Biochemist: The target is a CBS domain-containing protein from Actinokineospora: MTGSGRVCEVMTGQVVGITPDAPVNVALRLMARSAVRHLPVITGERCVGVLHESDLLWHVWASGNDTTPVTQLMRPATPVVGPPTDVRAAAATMAAAVTDVLLVVDEGRLEGILTATDLVRALAG

The starting nanobody, numbered sequentially, is: QVQLVESGGGLVQAGDSLTLSCAASGRTSIIVNSGWFRQHPGKEREFVASINWLDGSTYYADSVKGRFTISRDDVKNMVYLQMNSLKPEDTAVYYCAAERYYRRLNSAREANYWGQGTQVTVSS

Structural biologist: Every structure and binding effect here is predicted; none is measured.

Biochemist: What affinity change is expected for the binder mutation Arg103Tyr?

Structural biologist: A large decrease. In CDR3, Arg103 hydrogen-bonds to the target's Gly44 backbone and forms a salt bridge with Glu45. Tyrosine leaves no reliable pose, perhaps because a rigid ring cannot follow arginine's path. The starting design remains the parent sequence, our best so far.

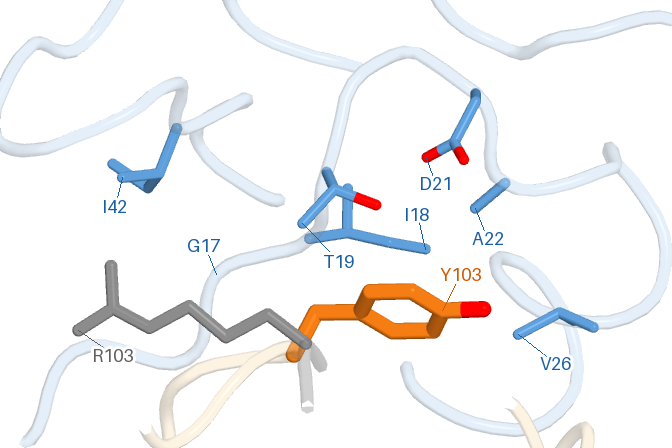
Arg103Tyr near target Thr19 and Ile42, with the old side chain gray, the new orange and the target blue. Dashes in these pictures mark polar contacts in a single prediction; the text follows the consensus of the predictions, so the two can differ.

Biochemist: If we swap in Ile31Lys, does the modelled hold change?

Structural biologist: Yes, it weakens sharply. Ile31 in CDR1 makes a backbone hydrogen bond to target Arg33. Lysine has the same backbone yet yields no credible complex, so isoleucine's branched side chain may help shape the loop.

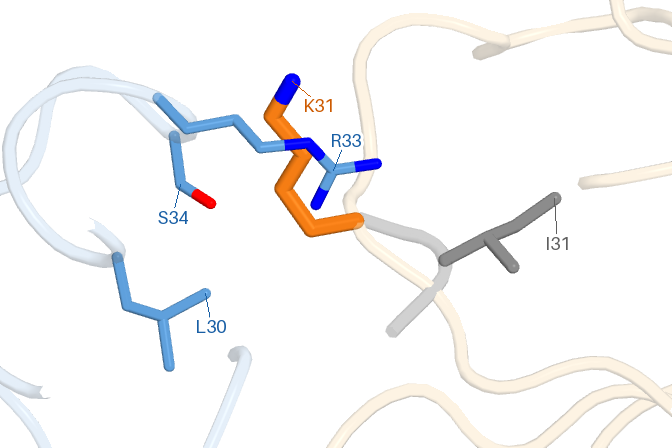
Ile31Lys laid onto the parent sequence's pose, near target Leu30, Arg33 and Ser34.

Biochemist: Is predicted binding worse or better with Ser57Arg/Tyr101Val?

Structural biologist: Better, and this becomes the parent sequence. CDR2 position 57 makes no lasting contact either way. In CDR3, Val101 keeps tyrosine's packing against target Gly17 and Ile42 and adds Ile18, suggesting a compact hydrophobe fits well, though neither mutation is isolated. Binder Ile30, Val32 and Leu54 gain packing, while Arg103 loses its salt bridge, which therefore seems dispensable.

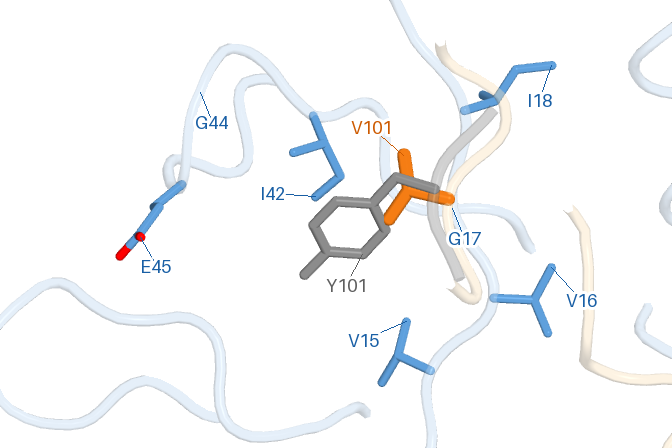
Tyr101Val beside target Gly17, Ile18 and Ile42.

Biochemist: Going by the predictions, would I regret ordering Val32Gly/Leu54Arg?

Structural biologist: Probably; binding gets much worse. Val32 in CDR1 rests on target Leu30, and Leu54 in CDR2 on Val26, Arg29 and Leu30. The variant has no dependable pose. Glycine removes a hydrophobic side chain and arginine brings positive charge toward Arg29; either could be responsible.

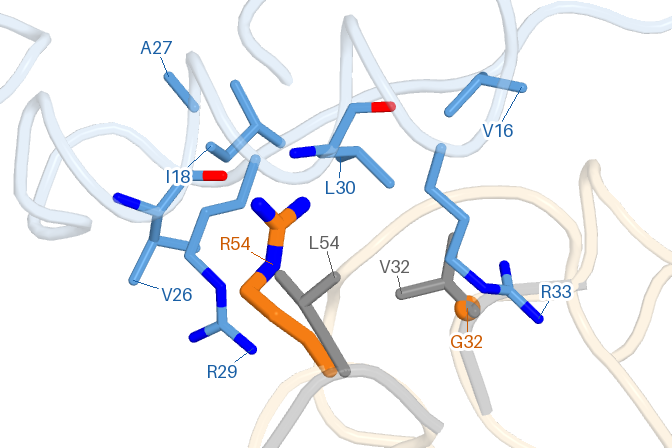
Val32Gly/Leu54Arg laid onto the parent sequence's pose, near target Val26, Arg29 and Leu30.

Biochemist: How does Thr28Gln/Ile30Asn compare with the parent sequence in computed affinity?

Structural biologist: It falls short. In CDR1, Gln28 gains a backbone hydrogen bond to target Arg33, which threonine only grazes, and binder Arg100 gains one to Gln14's backbone. But Asn30 retains only Val16 of isoleucine's packing with Gln14 and Val16. Putting a polar amide against valine may outweigh the gains.

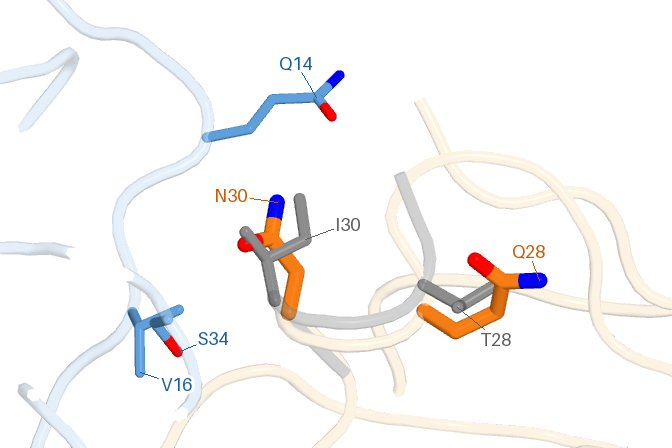
Thr28Gln/Ile30Asn near target Gln14, Val16 and Ser34.

Biochemist: What is the expected affinity change for Arg27Gln/Arg100Ser?

Structural biologist: A decrease. CDR1's Arg27 hydrogen-bonds to the target's Ser34 backbone, whereas glutamine merely brushes Gln14. In CDR3, Ser100 preserves the hydrogen bonds to Val15 and Gly17 but loses arginine's packing along Gln14 and Val15, probably being too short. Binder Tyr113 also loses its bond to Gln14.

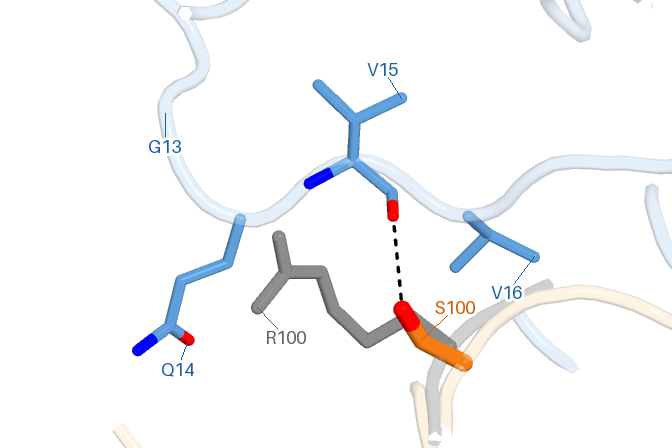
Arg100Ser beside target Gln14, Val15 and Val16.

Biochemist: With Arg109Asp/Tyr113Arg, does the modelled binder hold on any differently?

Structural biologist: Yes, less well. Both CDR3 positions disengage: Arg109's faint contact with target Glu45 disappears, as does Tyr113's hydrogen bond to Gln14. Aspartate could repel the glutamate, and flexible arginine may place a donor less precisely than tyrosine.

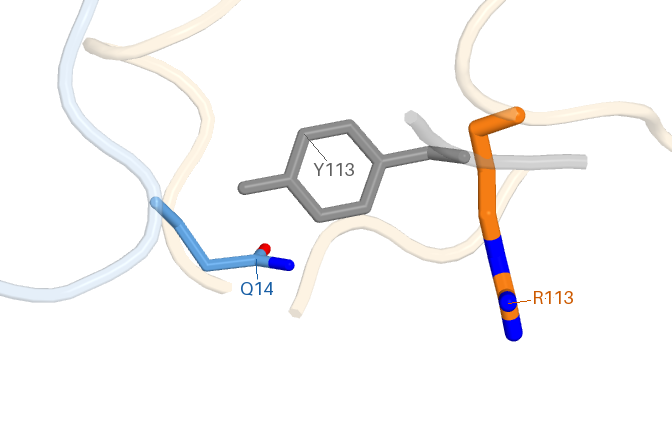
Tyr113Arg near target Gln14.

Biochemist: Is binding predicted to be worse or better with Arg103Ile/Ala111Val?

Structural biologist: Far worse. Arg103 now lies against target Thr19 and still bonds to Gly44's backbone, while Ala111, also in CDR3, has no stable contact. No convincing pose emerges. Isoleucine's side chain cannot donate a hydrogen bond, a plausible cause, although Val111 could contribute.

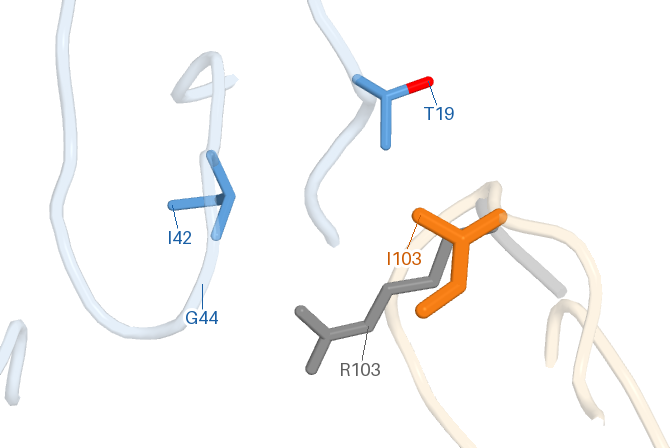
Arg103Ile beside target Thr19, Ile42 and Gly44.

Biochemist: Is Ser29Arg/Ile31Trp an order I'd regret, on predicted binding?

Structural biologist: Probably; it drops steeply. Yet both CDR1 positions keep their backbone bonds, 29 to target Arg33 and Ser34, and 31 to Arg33. Only the distant bond from binder Arg103 to Gly44 goes. The contacts hardly explain so large a drop, though added bulk might strain the loop.

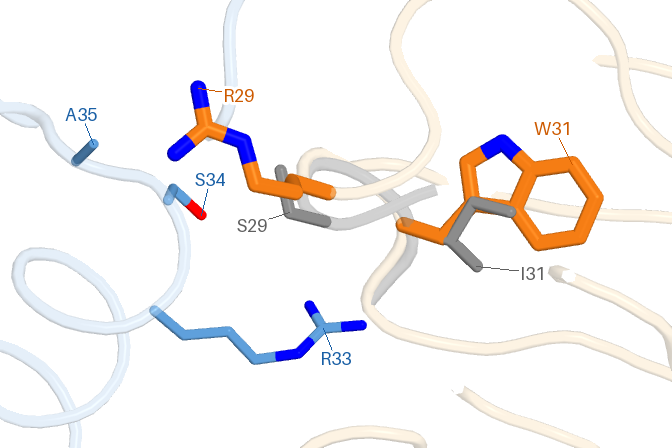
Ser29Arg/Ile31Trp near target Arg33, Ser34 and Ala35.

Biochemist: How does Ile31Gln measure up in modelled affinity?

Structural biologist: It falls far below the parent sequence. Where isoleucine supports the backbone bond to target Arg33, glutamine gives no trustworthy pose. Since it is neutral, lysine's charge is unlikely to be the whole problem; isoleucine's shape probably matters.

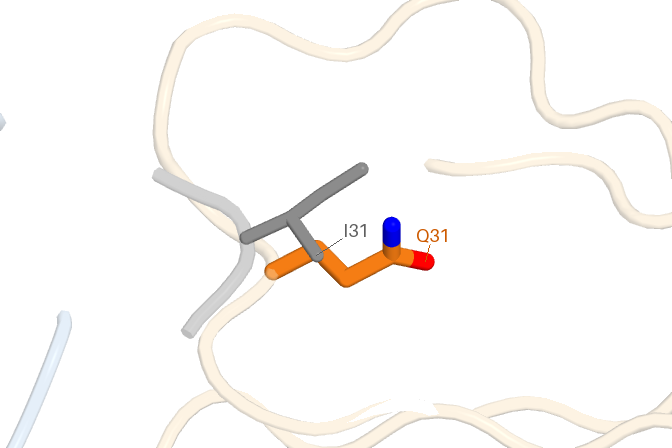
Ile31Gln, with no target residue close enough to be drawn.

Biochemist: And the expected affinity change for Ile30Pro?

Structural biologist: A decrease. Isoleucine's packing against target Gln14 and Val16 dwindles to a glancing contact, and neighbouring binder Ser29 loses its backbone bond to Ser34. Proline probably offers too little reach while constraining the loop.

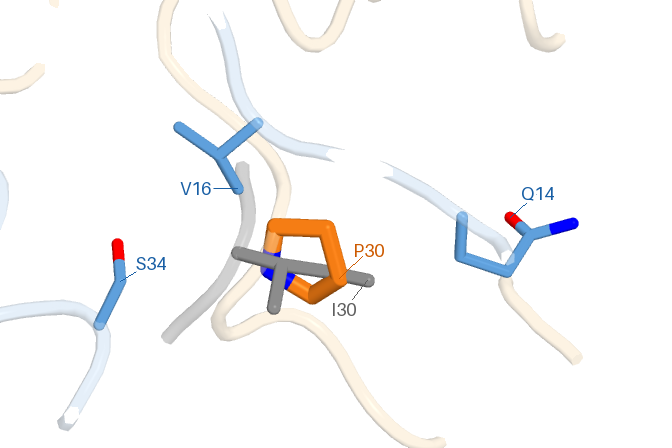
Ile30Pro beside target Gln14, Val16 and Ser34.

Biochemist: If we swap in Ser29Asp/Tyr113Arg, does the predicted grip change?

Structural biologist: Yes, it loosens. Asp29 only skims target Arg33 and Ser34, losing serine's backbone bonds, and no salt bridge appears despite the opposite charges. Arg113 again lacks tyrosine's bond to Gln14, and binder Val32 slips off Leu30. The mutations' separate costs are unclear.

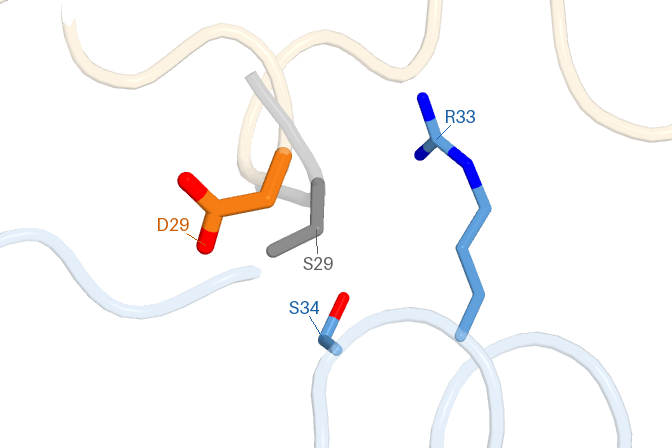
Ser29Asp near target Arg33 and Ser34.

Biochemist: Is computed binding worse or better with Val101Tyr/Arg103Glu?

Structural biologist: Much worse. Val101 sits against target Gly17, Ile18 and Ile42, and Arg103 against Thr19 and Gly44, but the variant cannot be placed reliably. Tyr101 is tolerated in the starting design, so I suspect glutamate, which cannot donate to a backbone carbonyl and brings negative charge near Glu45.

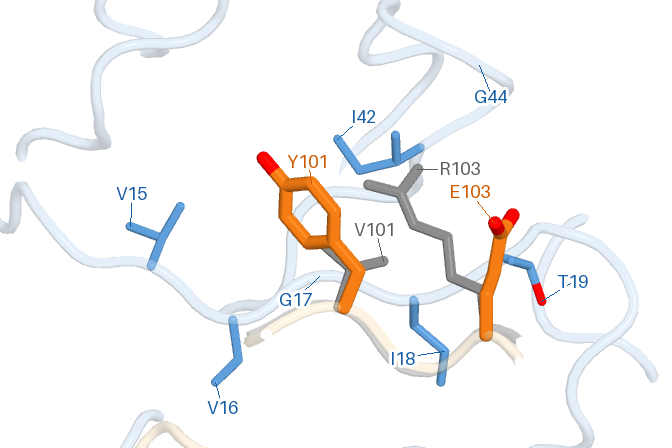
Val101Tyr/Arg103Glu near target Gly17, Thr19, Ile42 and Gly44.

Biochemist: Would the predictions make me regret ordering Leu54Val?

Structural biologist: No, binding improves, giving a new parent sequence. Valine stays against target Arg29 and Leu30 but gives up Val26 and the backbone bond to Arg29, while binder framework residue Gln1 gains a hydrogen bond to Gln14. A smaller hydrophobe may let the nanobody settle better, though the local contacts don't show why.

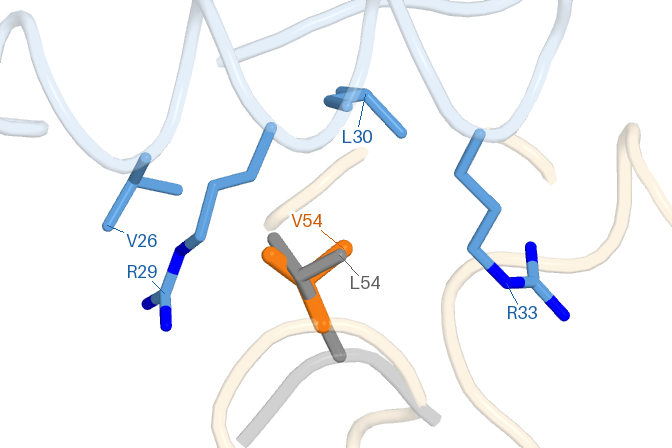
Leu54Val beside target Val26, Arg29 and Leu30.

Biochemist: How does Asn52Ser/Glu110Gln compare in predicted affinity?

Structural biologist: It outperforms the parent sequence and replaces it. Neither position 52 in CDR2 nor 110 in CDR3 touches the target consistently, before or after, so contacts don't explain the gain. Altered loop shape or the removal of a negative charge might.

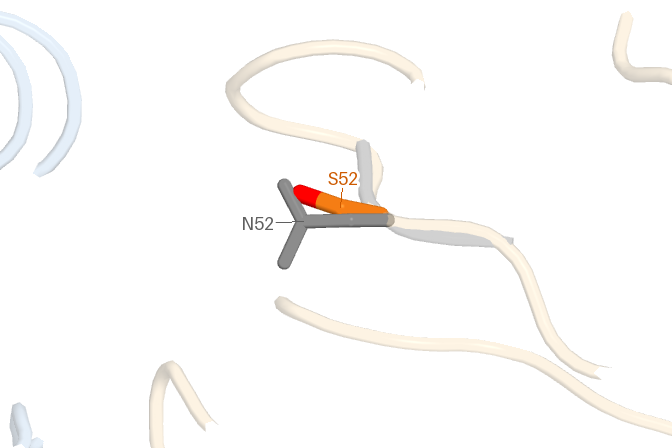
Asn52Ser, with no target residue close enough to be drawn.

Biochemist: What affinity change is expected for Asp55Thr?

Structural biologist: None to speak of, so the parent sequence stays. At this CDR2 position, both residues lightly brush target Val26 and Arg29. Binder Val54 gains a backbone bond to Arg29 without evident benefit. Aspartate's charge seems unnecessary.

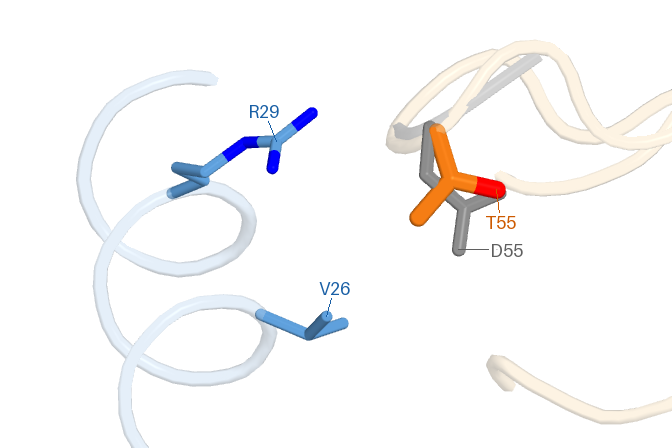
Asp55Thr near target Val26 and Arg29.

Biochemist: With Asp55Ser/Tyr113Gly swapped in, is the modelled hold any different?

Structural biologist: Yes, weaker. Ser55 loses the light contact with target Val26 and Arg29, and Gly113 has no side chain to bond with Gln14. Binder Val32 gains packing on Val16, apparently too little to compensate.

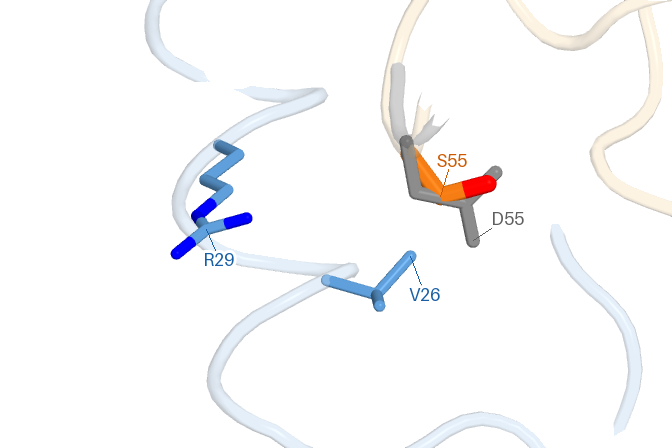
Asp55Ser near target Val26 and Arg29.

Biochemist: Is predicted binding worse or better with Asp55Ser alone?

Structural biologist: Worse, so the previous loss need not come from Gly113. Serine still grazes target Arg29 but leaves Val26. Since threonine is tolerated, a little more bulk may matter here, though these contacts are faint.

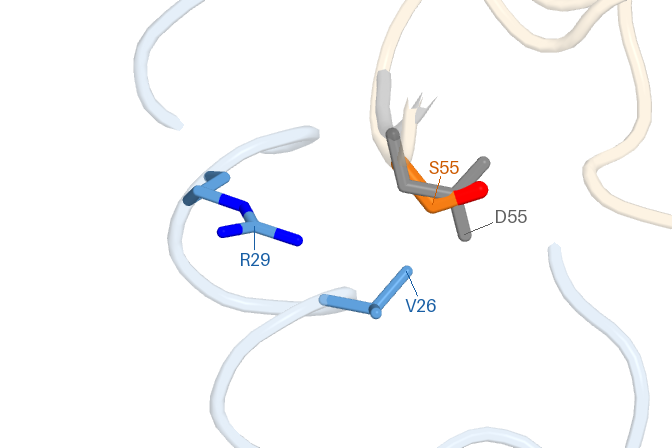
Asp55Ser on its own, beside target Val26 and Arg29.

Biochemist: Which design comes out best overall?

Structural biologist: The one carrying Asn52Ser/Leu54Val/Ser57Arg/Tyr101Val/Glu110Gln, predicted to bind far better than the start, with a confidently modelled interface: QVQLVESGGGLVQAGDSLTLSCAASGRTSIIVNSGWFRQHPGKEREFVASISWVDGRTYYADSVKGRFTISRDDVKNMVYLQMNSLKPEDTAVYYCAAERVYRRLNSARQANYWGQGTQVTVSS

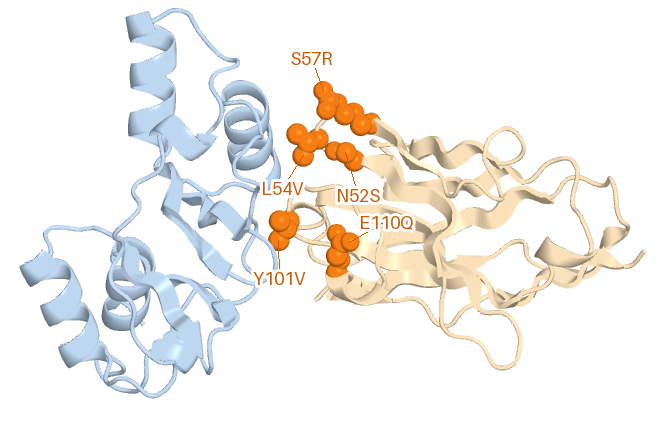
The final complex, target pale blue and binder pale orange, with side chains that differ from the start as orange spheres.

Biochemist: What does this target want from a binder?

Structural biologist: The predictions favor CDR3 running along target residues 14 to 19, pairing backbones at Gly17 and Thr19. On the binder, that means long Arg100 against Gln14 and Val15, compact Val101 against Ile18 and Ile42, and aromatic Tyr102, never varied, against Ile18, Ala22 and Val26. Arg103 supplies a long hydrogen-bond donor for Gly44's backbone, and Tyr113 a bond to Gln14.

They also favor CDR1 backbone bonds to target Arg33 and Ser34, with small Ser29 and branched Ile31. Hydrophobic binder residues complete the interface: Ile30 on Val16, Val32 and Val54 on Leu30, and Trp53 on Arg33. Position 55 takes aspartate or threonine.

Above all, they argue against replacing Ile31 or Arg103, since every variant doing so fares far worse. Avoid Pro30 and Ser55 too, and be wary of polar or charged residues at the hydrophobic positions, though that evidence comes from paired mutations.